Designing an antibody against a Mesonia DUF7793 protein

An asparagine sits where a loop runs into a helix on the target, a DUF7793 domain-containing protein from Mesonia, and both chains of the starting antibody Fv reach it. Every structure and binding outcome here comes from computation, with nothing measured in the lab.

Target: MINYIRTDYAEIYLENGILFFNYFNIPNFDLKAAKKIVDDRISLQKEKAYPILCDMSAINYPDIEARKYLAFEGSLLIKAVAYIVAMDIPNHLLDFFIEVNPPRVPTKIFYQREKAIEYLQHYK

Starting design: VH: EVQLQQSGAELVRPGALVKLSCKASGFSIIDYQMHWVKQRPEQGLEWIGRILPEIQFEIYDPKFQGKASITADTSSNTAYLQLSSLTSEDTAVYYCARSERPDGNSGMAYWGQGTSVTVSS VL: DIQMTQSPASLSVSVGETVTITCRASENVDNYLAWYQQKQGKSPQLLVYAASNLVDGVPSRFSGSGSGTQYSLKINSLQSEDFGNYYCQHNYYINQYTFGGGTKLEIK

Structure prediction before any mutation:
Amino acid sequence: MINYIRTDYAEIYLENGILFFNYFNIPNFDLKAAKKIVDDRISLQKEKAYPILCDMSAINYPDIEARKYLAFEGSLLIKAVAYIVAMDIPNHLLDFFIEVNPPRVPTKIFYQREKAIEYLQHYK
Amino acid sequence: EVQLQQSGAELVRPGALVKLSCKASGFSIIDYQMHWVKQRPEQGLEWIGRILPEIQFEIYDPKFQGKASITADTSSNTAYLQLSSLTSEDTAVYYCARSERPDGNSGMAYWGQGTSVTVSS
Amino acid sequence: DIQMTQSPASLSVSVGETVTITCRASENVDNYLAWYQQKQGKSPQLLVYAASNLVDGVPSRFSGSGSGTQYSLKINSLQSEDFGNYYCQHNYYINQYTFGGGTKLEIK
Repeated sequence: MINYIRTDYAEIYLENGILFFNYFNIPNFDLKAAKKIVDDRISLQKEKAYPILCDMSAINYPDIEARKYLAFEGSLLIKAVAYIVAMDIPNHLLDFFIEVNPPRVPTKIFYQREKAIEYLQHYK
Repeated sequence: EVQLQQSGAELVRPGALVKLSCKASGFSIIDYQMHWVKQRPEQGLEWIGRILPEIQFEIYDPKFQGKASITADTSSNTAYLQLSSLTSEDTAVYYCARSERPDGNSGMAYWGQGTSVTVSS
Repeated sequence: DIQMTQSPASLSVSVGETVTITCRASENVDNYLAWYQQKQGKSPQLLVYAASNLVDGVPSRFSGSGSGTQYSLKINSLQSEDFGNYYCQHNYYINQYTFGGGTKLEIK
């Protein structure tokens, strides 16, 4: 069973009932990249919803067409989201995440991976 | 019309817990971001954190992690700030404020009147 | 953390004069900078957002400028109601809405 995917865009894997999603630096974050990212996540989840730990530390701001796509297709099969952020995450990236992350699931921001995992245990 | 009405002054003992409220009128907090700001006597302004009530998404200044807890009740249109393990350093005026959602680099345009908290033995 | 250095710390001036308050960030804040006025015993009031955008209802004698790490608030033709404290604030990072140390503006 494949429970790990790594591309030039992201590393995605399932571990202990949590989906780990690590964005890489994507120099040209266009619609092609957004489609590949969502397709890979959905393919790995195999119709099953998971709590997601999402590391946004390296992400570049997506272009307008990528943002539109992520807003519609990027929210599927999510039970809860824990974002990992660094001190250098600009506010305009949060604005992007609000735009694409639907308000229907519990969501929290953390600085420490261990605390984020602890939070997500409640949503397995 | 846009108003943020804060709860009354608090006189509390060290080690106690206090919960401050900020009731909004003229708008629905679900459509905005709500902030809390601290101002100690003879000192400037310190941002504590914010909440996006629509998704119950809260963000804190690291200095206030573990001290402050920000919540919002959209049905009562009220934001809350809870302060735990109070010390004399928590003696301050606490303001709530509103900003846009998404932020859009718009600043905090509307402020409550402030709530004085005095921590005294 | 981005450090905000605001100067001067205090200033005593006459009605009608022009005042400039400066704010320096330790890193680029990309125009994620606001200016607030706080009068004695009152809540802060937003004057300028996004470095240079004047809030509706704020007198046109106020203006913000700057970019990168260096920003200024200018008050032309100072009025008696302008006395009080002024704060810059960056909002560049999601968890840092950091205020400058403030400038006390006193009217002679």

Numbering runs sequentially along each chain. Antibody residues are marked heavy or light, and unmarked residues belong to the target. Each candidate is made from and compared with the parent sequence, the best design so far, and its edits carry forward only if it comes out ahead.

Candidate 1. What do valines in place of light Tyr32 and light Gln96 mean for target engagement? Prediction: probably weaker engagement. Light Tyr32 in CDR-L1 grazes Asn91 and His92, and light Gln96 in CDR-L3 rests against Met87. Neither valine keeps a steady contact, and light Tyr97 loses its hydrogen bond to Asn91. The shorter side chains may leave this edge undersupported.

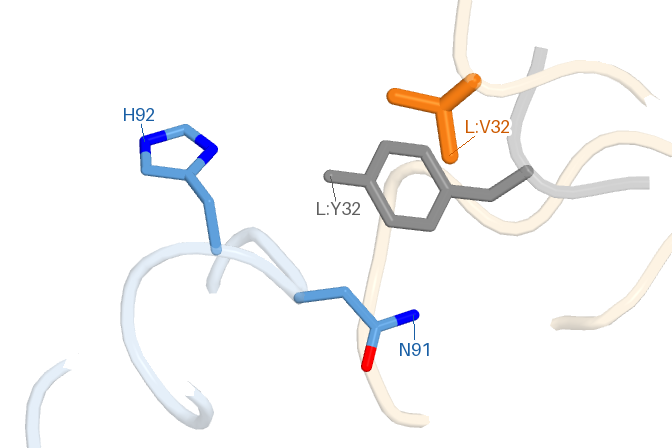
Valine in place of light Tyr32 near Asn91 and His92, with the old side chain gray, the new one orange and target residues blue. The close-ups each come from a single predicted structure, whose polar contacts are dashed; the discussion ignores those that don't recur across predictions.

Candidate 2. How does a variant with glutamate in place of heavy Phe57, histidine in place of light Tyr92 and arginine in place of light Tyr93 stack up on binding? Prediction: far behind. In the parent, heavy Phe57 in CDR-H2 lies against Tyr83, Leu94, Thr107 and Ile109, while the CDR-L3 tyrosines cover Met87 through Asn91. The variant has no reliable modelled placement. A charge on that largely hydrophobic patch is a plausible cost, but no edit is isolated.

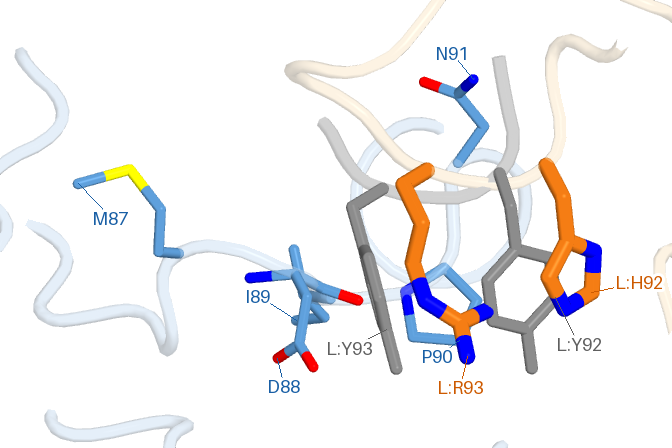
Histidine and arginine in place of light Tyr92 and light Tyr93, beside Met87 through Asn91.

Candidate 3. Should I prioritize phenylalanine in place of heavy Gly104? Prediction: yes, binding rises. This CDR-H3 glycine offers only a backbone hydrogen bond to Asp95. The ring spreads along the helix over Asn91, Leu94, Asp95, Ile98 and Glu99, apparently covering surface that glycine leaves bare, and heavy Arg101 gains a salt bridge to Glu99. This becomes the parent sequence.

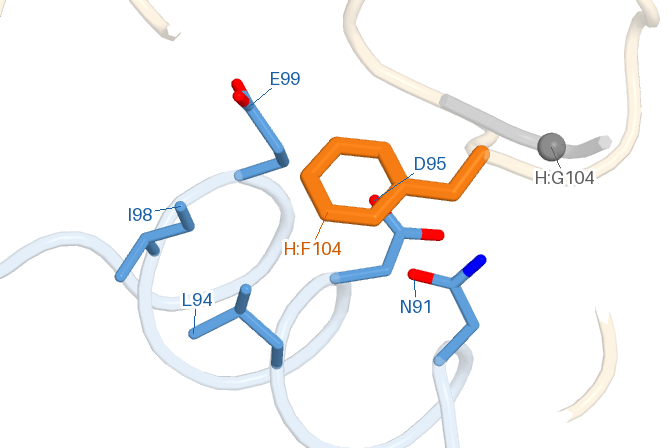
Phenylalanine in place of heavy Gly104, with Asn91, Leu94, Asp95, Ile98 and Glu99.

Candidate 4. What follows for engagement from proline in place of heavy Asp103? Prediction: probably much weaker engagement. Proline removes a negative charge close to Asp95 and touches that residue itself. However, heavy Phe104 loses Asn91 and Leu94, and heavy Arg101 loses its packing against Glu99. Proline's rigid backbone may bend CDR-H3 out of a useful shape.

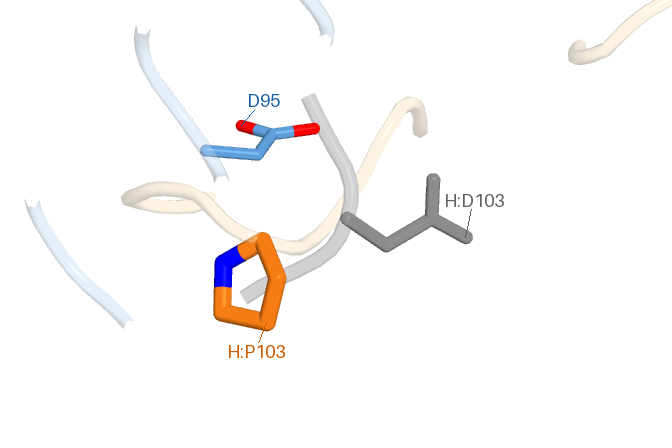
Proline in place of heavy Asp103, next to Asp95.

Candidate 5. Where do lysines in place of heavy Arg101 and heavy Pro102 leave binding relative to the parent? Prediction: behind it. Both original CDR-H3 residues touch Glu99, the arginine through a salt bridge. Neither lysine finds a lasting partner, and the antibody shifts, rearranging its CDR-H2 contacts. Positive charge near an acidic residue evidently does not guarantee pairing.

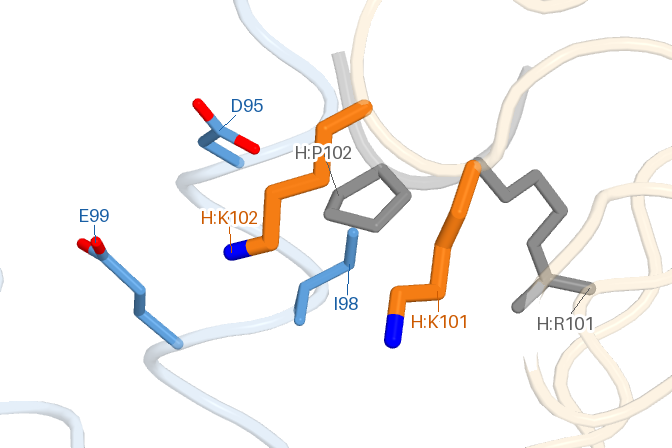
Lysines in place of heavy Arg101 and heavy Pro102, near Asp95, Ile98 and Glu99.

Candidate 6. Is a design with serine in place of heavy Leu52 and glycine in place of light Tyr93 worth prioritizing? Prediction: no, binding falls sharply. The CDR-H2 leucine only brushes Ile98 and Glu99, while the tyrosine leans on Asp88 and Pro90. No dependable complex emerges. Glycine may strip cover from the target loop and loosen CDR-L3, though the serine could also contribute.

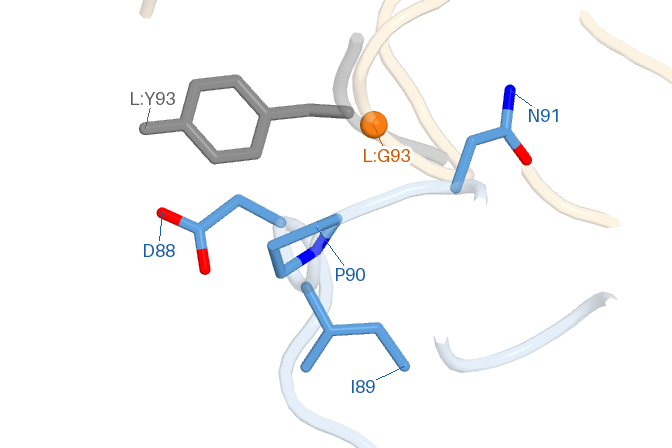
Glycine in place of light Tyr93, laid onto the earlier design's pose beside Asp88 through Asn91.

Candidate 7. How does engagement respond to glutamine in place of heavy Arg101, asparagine in place of light Ile94 and phenylalanine in place of light Asn95? Prediction: it probably weakens greatly. In the parent, light Ile94 nestles among Met87, Ile89, Asn91 and Leu94, light Asn95 hydrogen-bonds to the Met87 backbone, and heavy Arg101 pairs with Glu99. The variant's position is too uncertain to read. Losing both a hydrophobic fit and polar pairings could explain the drop.

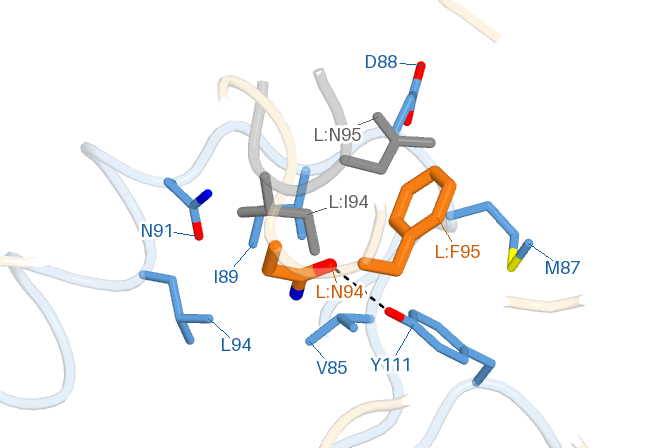
Asparagine and phenylalanine in place of light Ile94 and light Asn95, near Met87, Ile89, Asn91 and Leu94.

Candidate 8. How does binding compare with leucine in place of heavy Arg101, serine in place of heavy Phe104 and arginine in place of light Tyr93? Prediction: roughly level. Leucine trades the Glu99 salt bridge for contact with Ile98. Serine covers less helix but hydrogen-bonds to Asp95, and arginine gives up Pro90 while bonding to the Asp88 backbone. The new contacts may offset the losses.

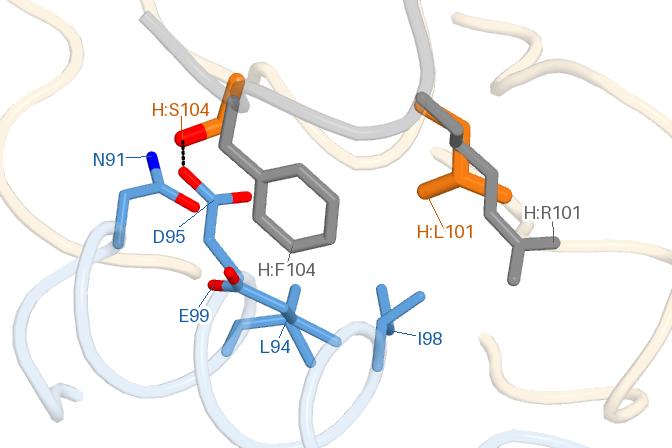
Leucine and serine in place of heavy Arg101 and heavy Phe104, beside Asn91, Asp95, Ile98 and Glu99.

Candidate 9. Should I prioritize tyrosine in place of heavy Ile55, glutamate in place of heavy Gln56 and lysine in place of heavy Arg101? Prediction: yes, binding rises. In CDR-H2, isoleucine touches only Ile109, whereas tyrosine also reaches Ile98 and Thr107. Glutamate forms a salt bridge with Lys108, where glutamine has no steady partner. Lysine leaves Glu99 for Ile98. Broader packing and complementary charge plausibly help, though the credit cannot be divided. All three edits enter the parent sequence.

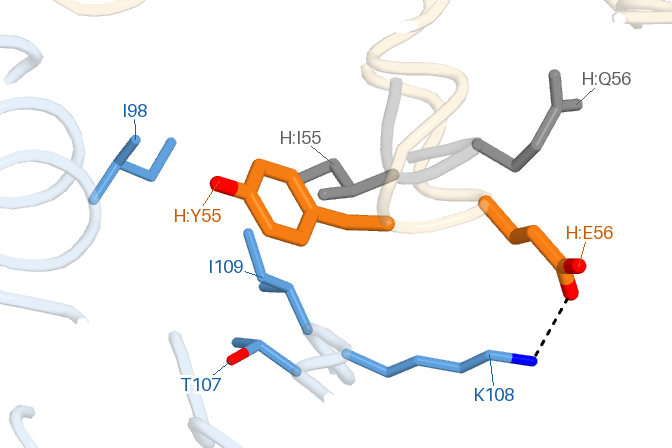
Tyrosine and glutamate in place of heavy Ile55 and heavy Gln56, with Ile98, Thr107, Lys108 and Ile109.

Candidate 10. What happens to engagement with proline in place of heavy Leu52 and phenylalanines in place of heavy Ile59 and light Tyr93? Prediction: it probably becomes much weaker. Proline loses a faint contact with Ile98, heavy Phe59 settles against Leu94, and light Phe93 keeps Pro90 while adding Asp88 and Asn91. Backbone hydrogen bonds from heavy Glu58 to Tyr111 and heavy Phe104 to Asp95 disappear. Proline or the added bulk may distort CDR-H2.

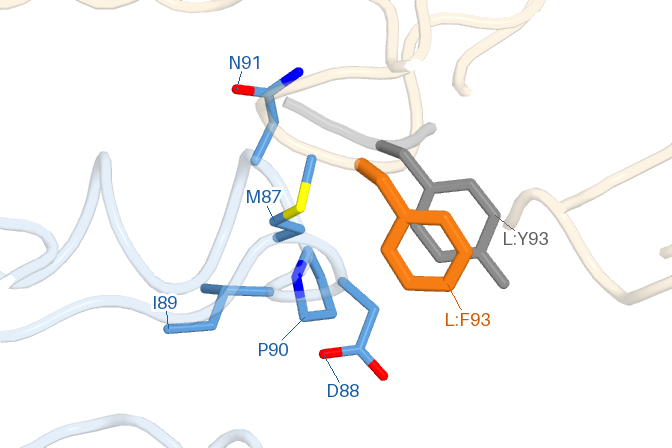
Phenylalanine in place of light Tyr93, alongside Met87 through Asn91.

Candidate 11. How does alanine in place of light Val55 stack up against the parent on binding? Prediction: roughly level. Neither side chain at this CDR-L2 position holds a target contact, which fits the result. Light Tyr32 loses its contact with Asn91 and light Tyr92 with Pro90, at no evident cost.

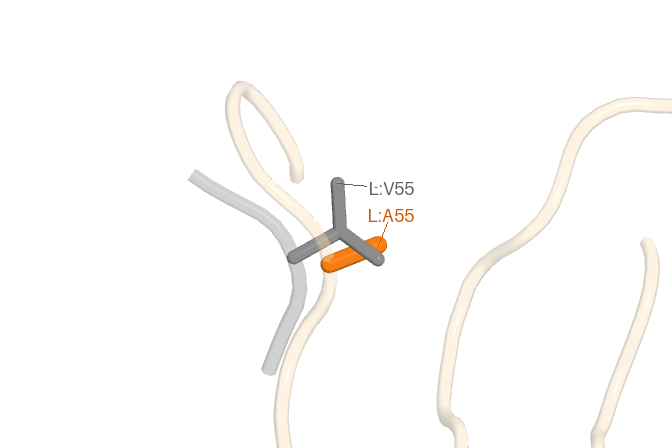
Alanine in place of light Val55, with no target residue close enough to draw.

Candidate 12. Does tryptophan in place of light Ile94 deserve priority? Prediction: no, binding falls steeply. Tryptophan keeps the isoleucine's partners, including the backbone bond with Ile89, and adds Val85, Ala86 and Tyr111. Across the interface, though, heavy Asp103 loses a backbone bond to Asp95 and heavy Phe104 loses Asn91. The large ring may pry CDR-H3 away, but the contacts hardly explain so large a drop.

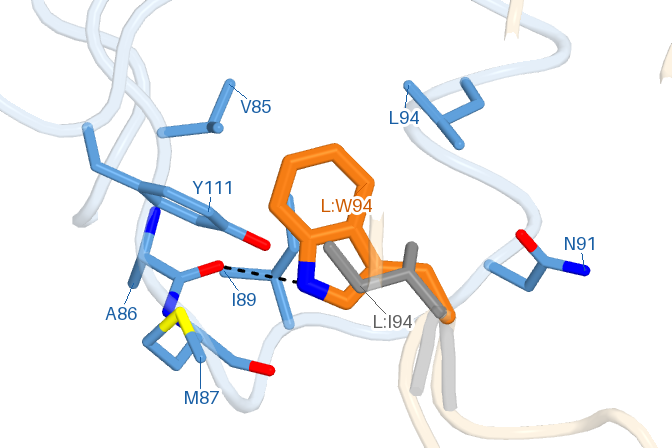
Tryptophan in place of light Ile94, among Val85, Ala86, Met87, Ile89, Asn91, Leu94 and Tyr111.

Candidate 13. What is the consequence for engagement of alanine in place of heavy Ile59 and histidine in place of light Tyr93? Prediction: probably stronger engagement. The isoleucine only skims Leu94 and Tyr111, and alanine still skims Tyr111. Histidine keeps Pro90, adding Asp88 and a backbone hydrogen bond to Asn91. Light Phe93 makes those same contacts in candidate 10, so they alone do not explain the gain. Smaller side chains may let the loops seat better. Both edits join the parent sequence.

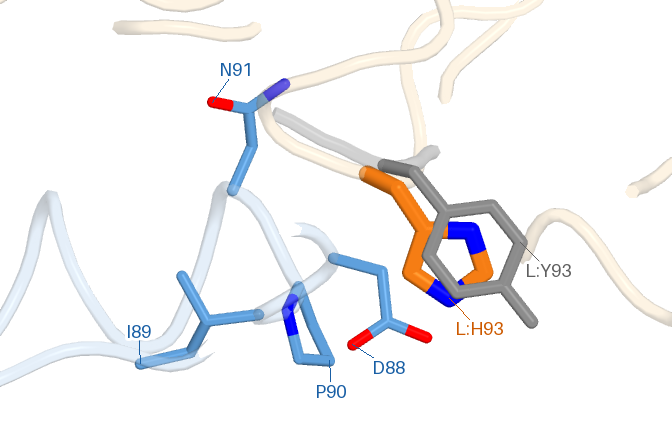
Histidine in place of light Tyr93, beside Asp88 through Asn91.

Candidate 14. Where does leucine in place of light Tyr32 stand on binding? Prediction: about level with the parent. Tyrosine lies against Asn91 and His92, whereas leucine just reaches His92, and heavy Phe104 loses Leu94. The ring seems dispensable in this parent.

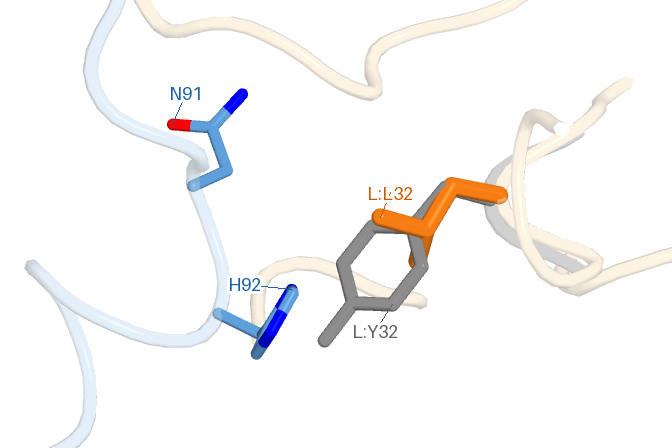
Leucine in place of light Tyr32, near Asn91 and His92.

Candidate 15. Should I prioritize arginines in place of heavy Pro102 and light His93, with phenylalanine in place of light Tyr97? Prediction: no particular reason, as binding is essentially unchanged. Heavy Arg102 keeps Glu99 and adds Ile98. Light Arg93 exchanges Pro90 and Asn91 for a bond to the Asp88 backbone. Light Phe97 still touches Asn91 but lacks the hydroxyl that bonds to it. A new backbone bond between heavy Tyr55 and Ile109 may help balance the losses.

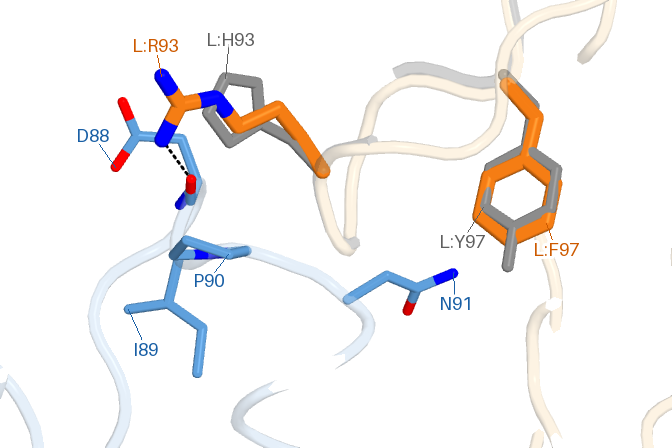
Arginine and phenylalanine in place of light His93 and light Tyr97, with Asp88 through Asn91.

Candidate 16. How is engagement affected by isoleucine in place of heavy Tyr55, serine in place of heavy Phe104 and isoleucine in place of light Val29? Prediction: it probably weakens. Heavy Ile55 retains Ile109 but loses Ile98 and Thr107, and serine keeps only the backbone bond to Asp95. Light position 29 stays clear of the target. Serine is tolerated in candidate 8, so the cost may come from removing both rings around Ile98.

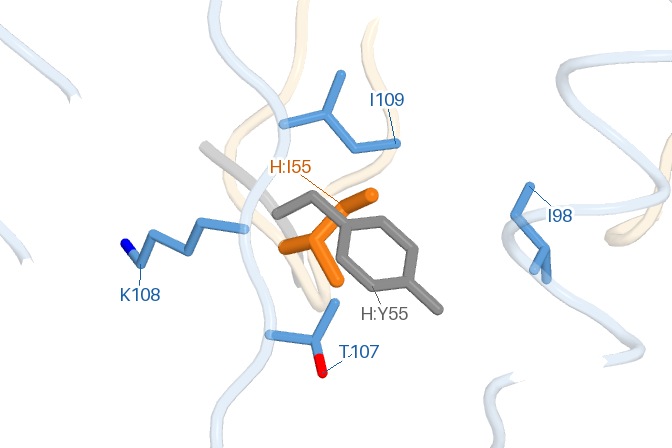
Isoleucine in place of heavy Tyr55, with Ile98, Thr107, Lys108 and Ile109.

The best design overall is candidate 13, predicted to bind far better than the start, with a confidently modelled interface. It carries heavy Tyr55, Glu56, Ala59, Lys101 and Phe104, plus light His93.

Final design: VH: EVQLQQSGAELVRPGALVKLSCKASGFSIIDYQMHWVKQRPEQGLEWIGRILPEYEFEAYDPKFQGKASITADTSSNTAYLQLSSLTSEDTAVYYCARSEKPDFNSGMAYWGQGTSVTVSS VL: DIQMTQSPASLSVSVGETVTITCRASENVDNYLAWYQQKQGKSPQLLVYAASNLVDGVPSRFSGSGSGTQYSLKINSLQSEDFGNYYCQHNYHINQYTFGGGTKLEIK

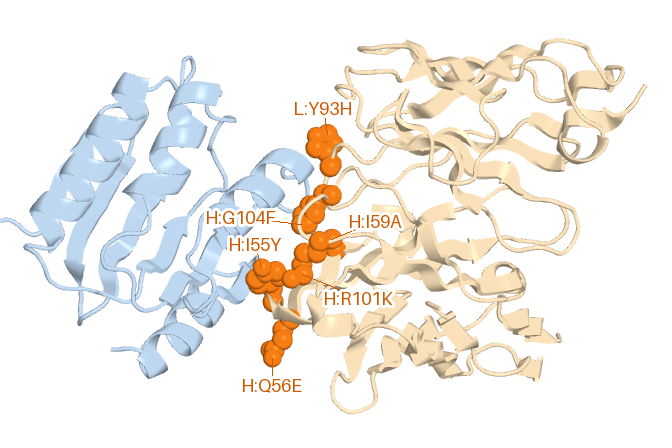
The whole final complex, with the target pale blue, the antibody pale orange and side chains that differ from the start as orange spheres.

For this target, the predictions favor hydrogen bonds around Asn91, supplied by heavy Arg50, light Tyr97 and the CDR-L3 backbone, with hydrophobic cover nearby. The helix suits an aromatic ring at heavy 104, the only edit that helps on its own. The strands appear to suit rings at heavy 55 and 57 around Ile109, and an acid at heavy 56 near Lys108. Along the target loop, the favored arrangement is a compact hydrophobic residue at light 94, asparagine at light 95 and histidine at light 93, where arginine can also be tolerated. Heavy 59 can be small, and a salt bridge to Glu99 looks optional.

The predictions argue against proline at heavy 103 and tryptophan at light 94, even though both add contacts. Less certainly, because the edits come in groups, they disfavor charge at heavy 57, serine or proline at heavy 52, glycine at light 93, asparagine at light 94 with phenylalanine at light 95, and removing the rings at heavy 55 and 104 together.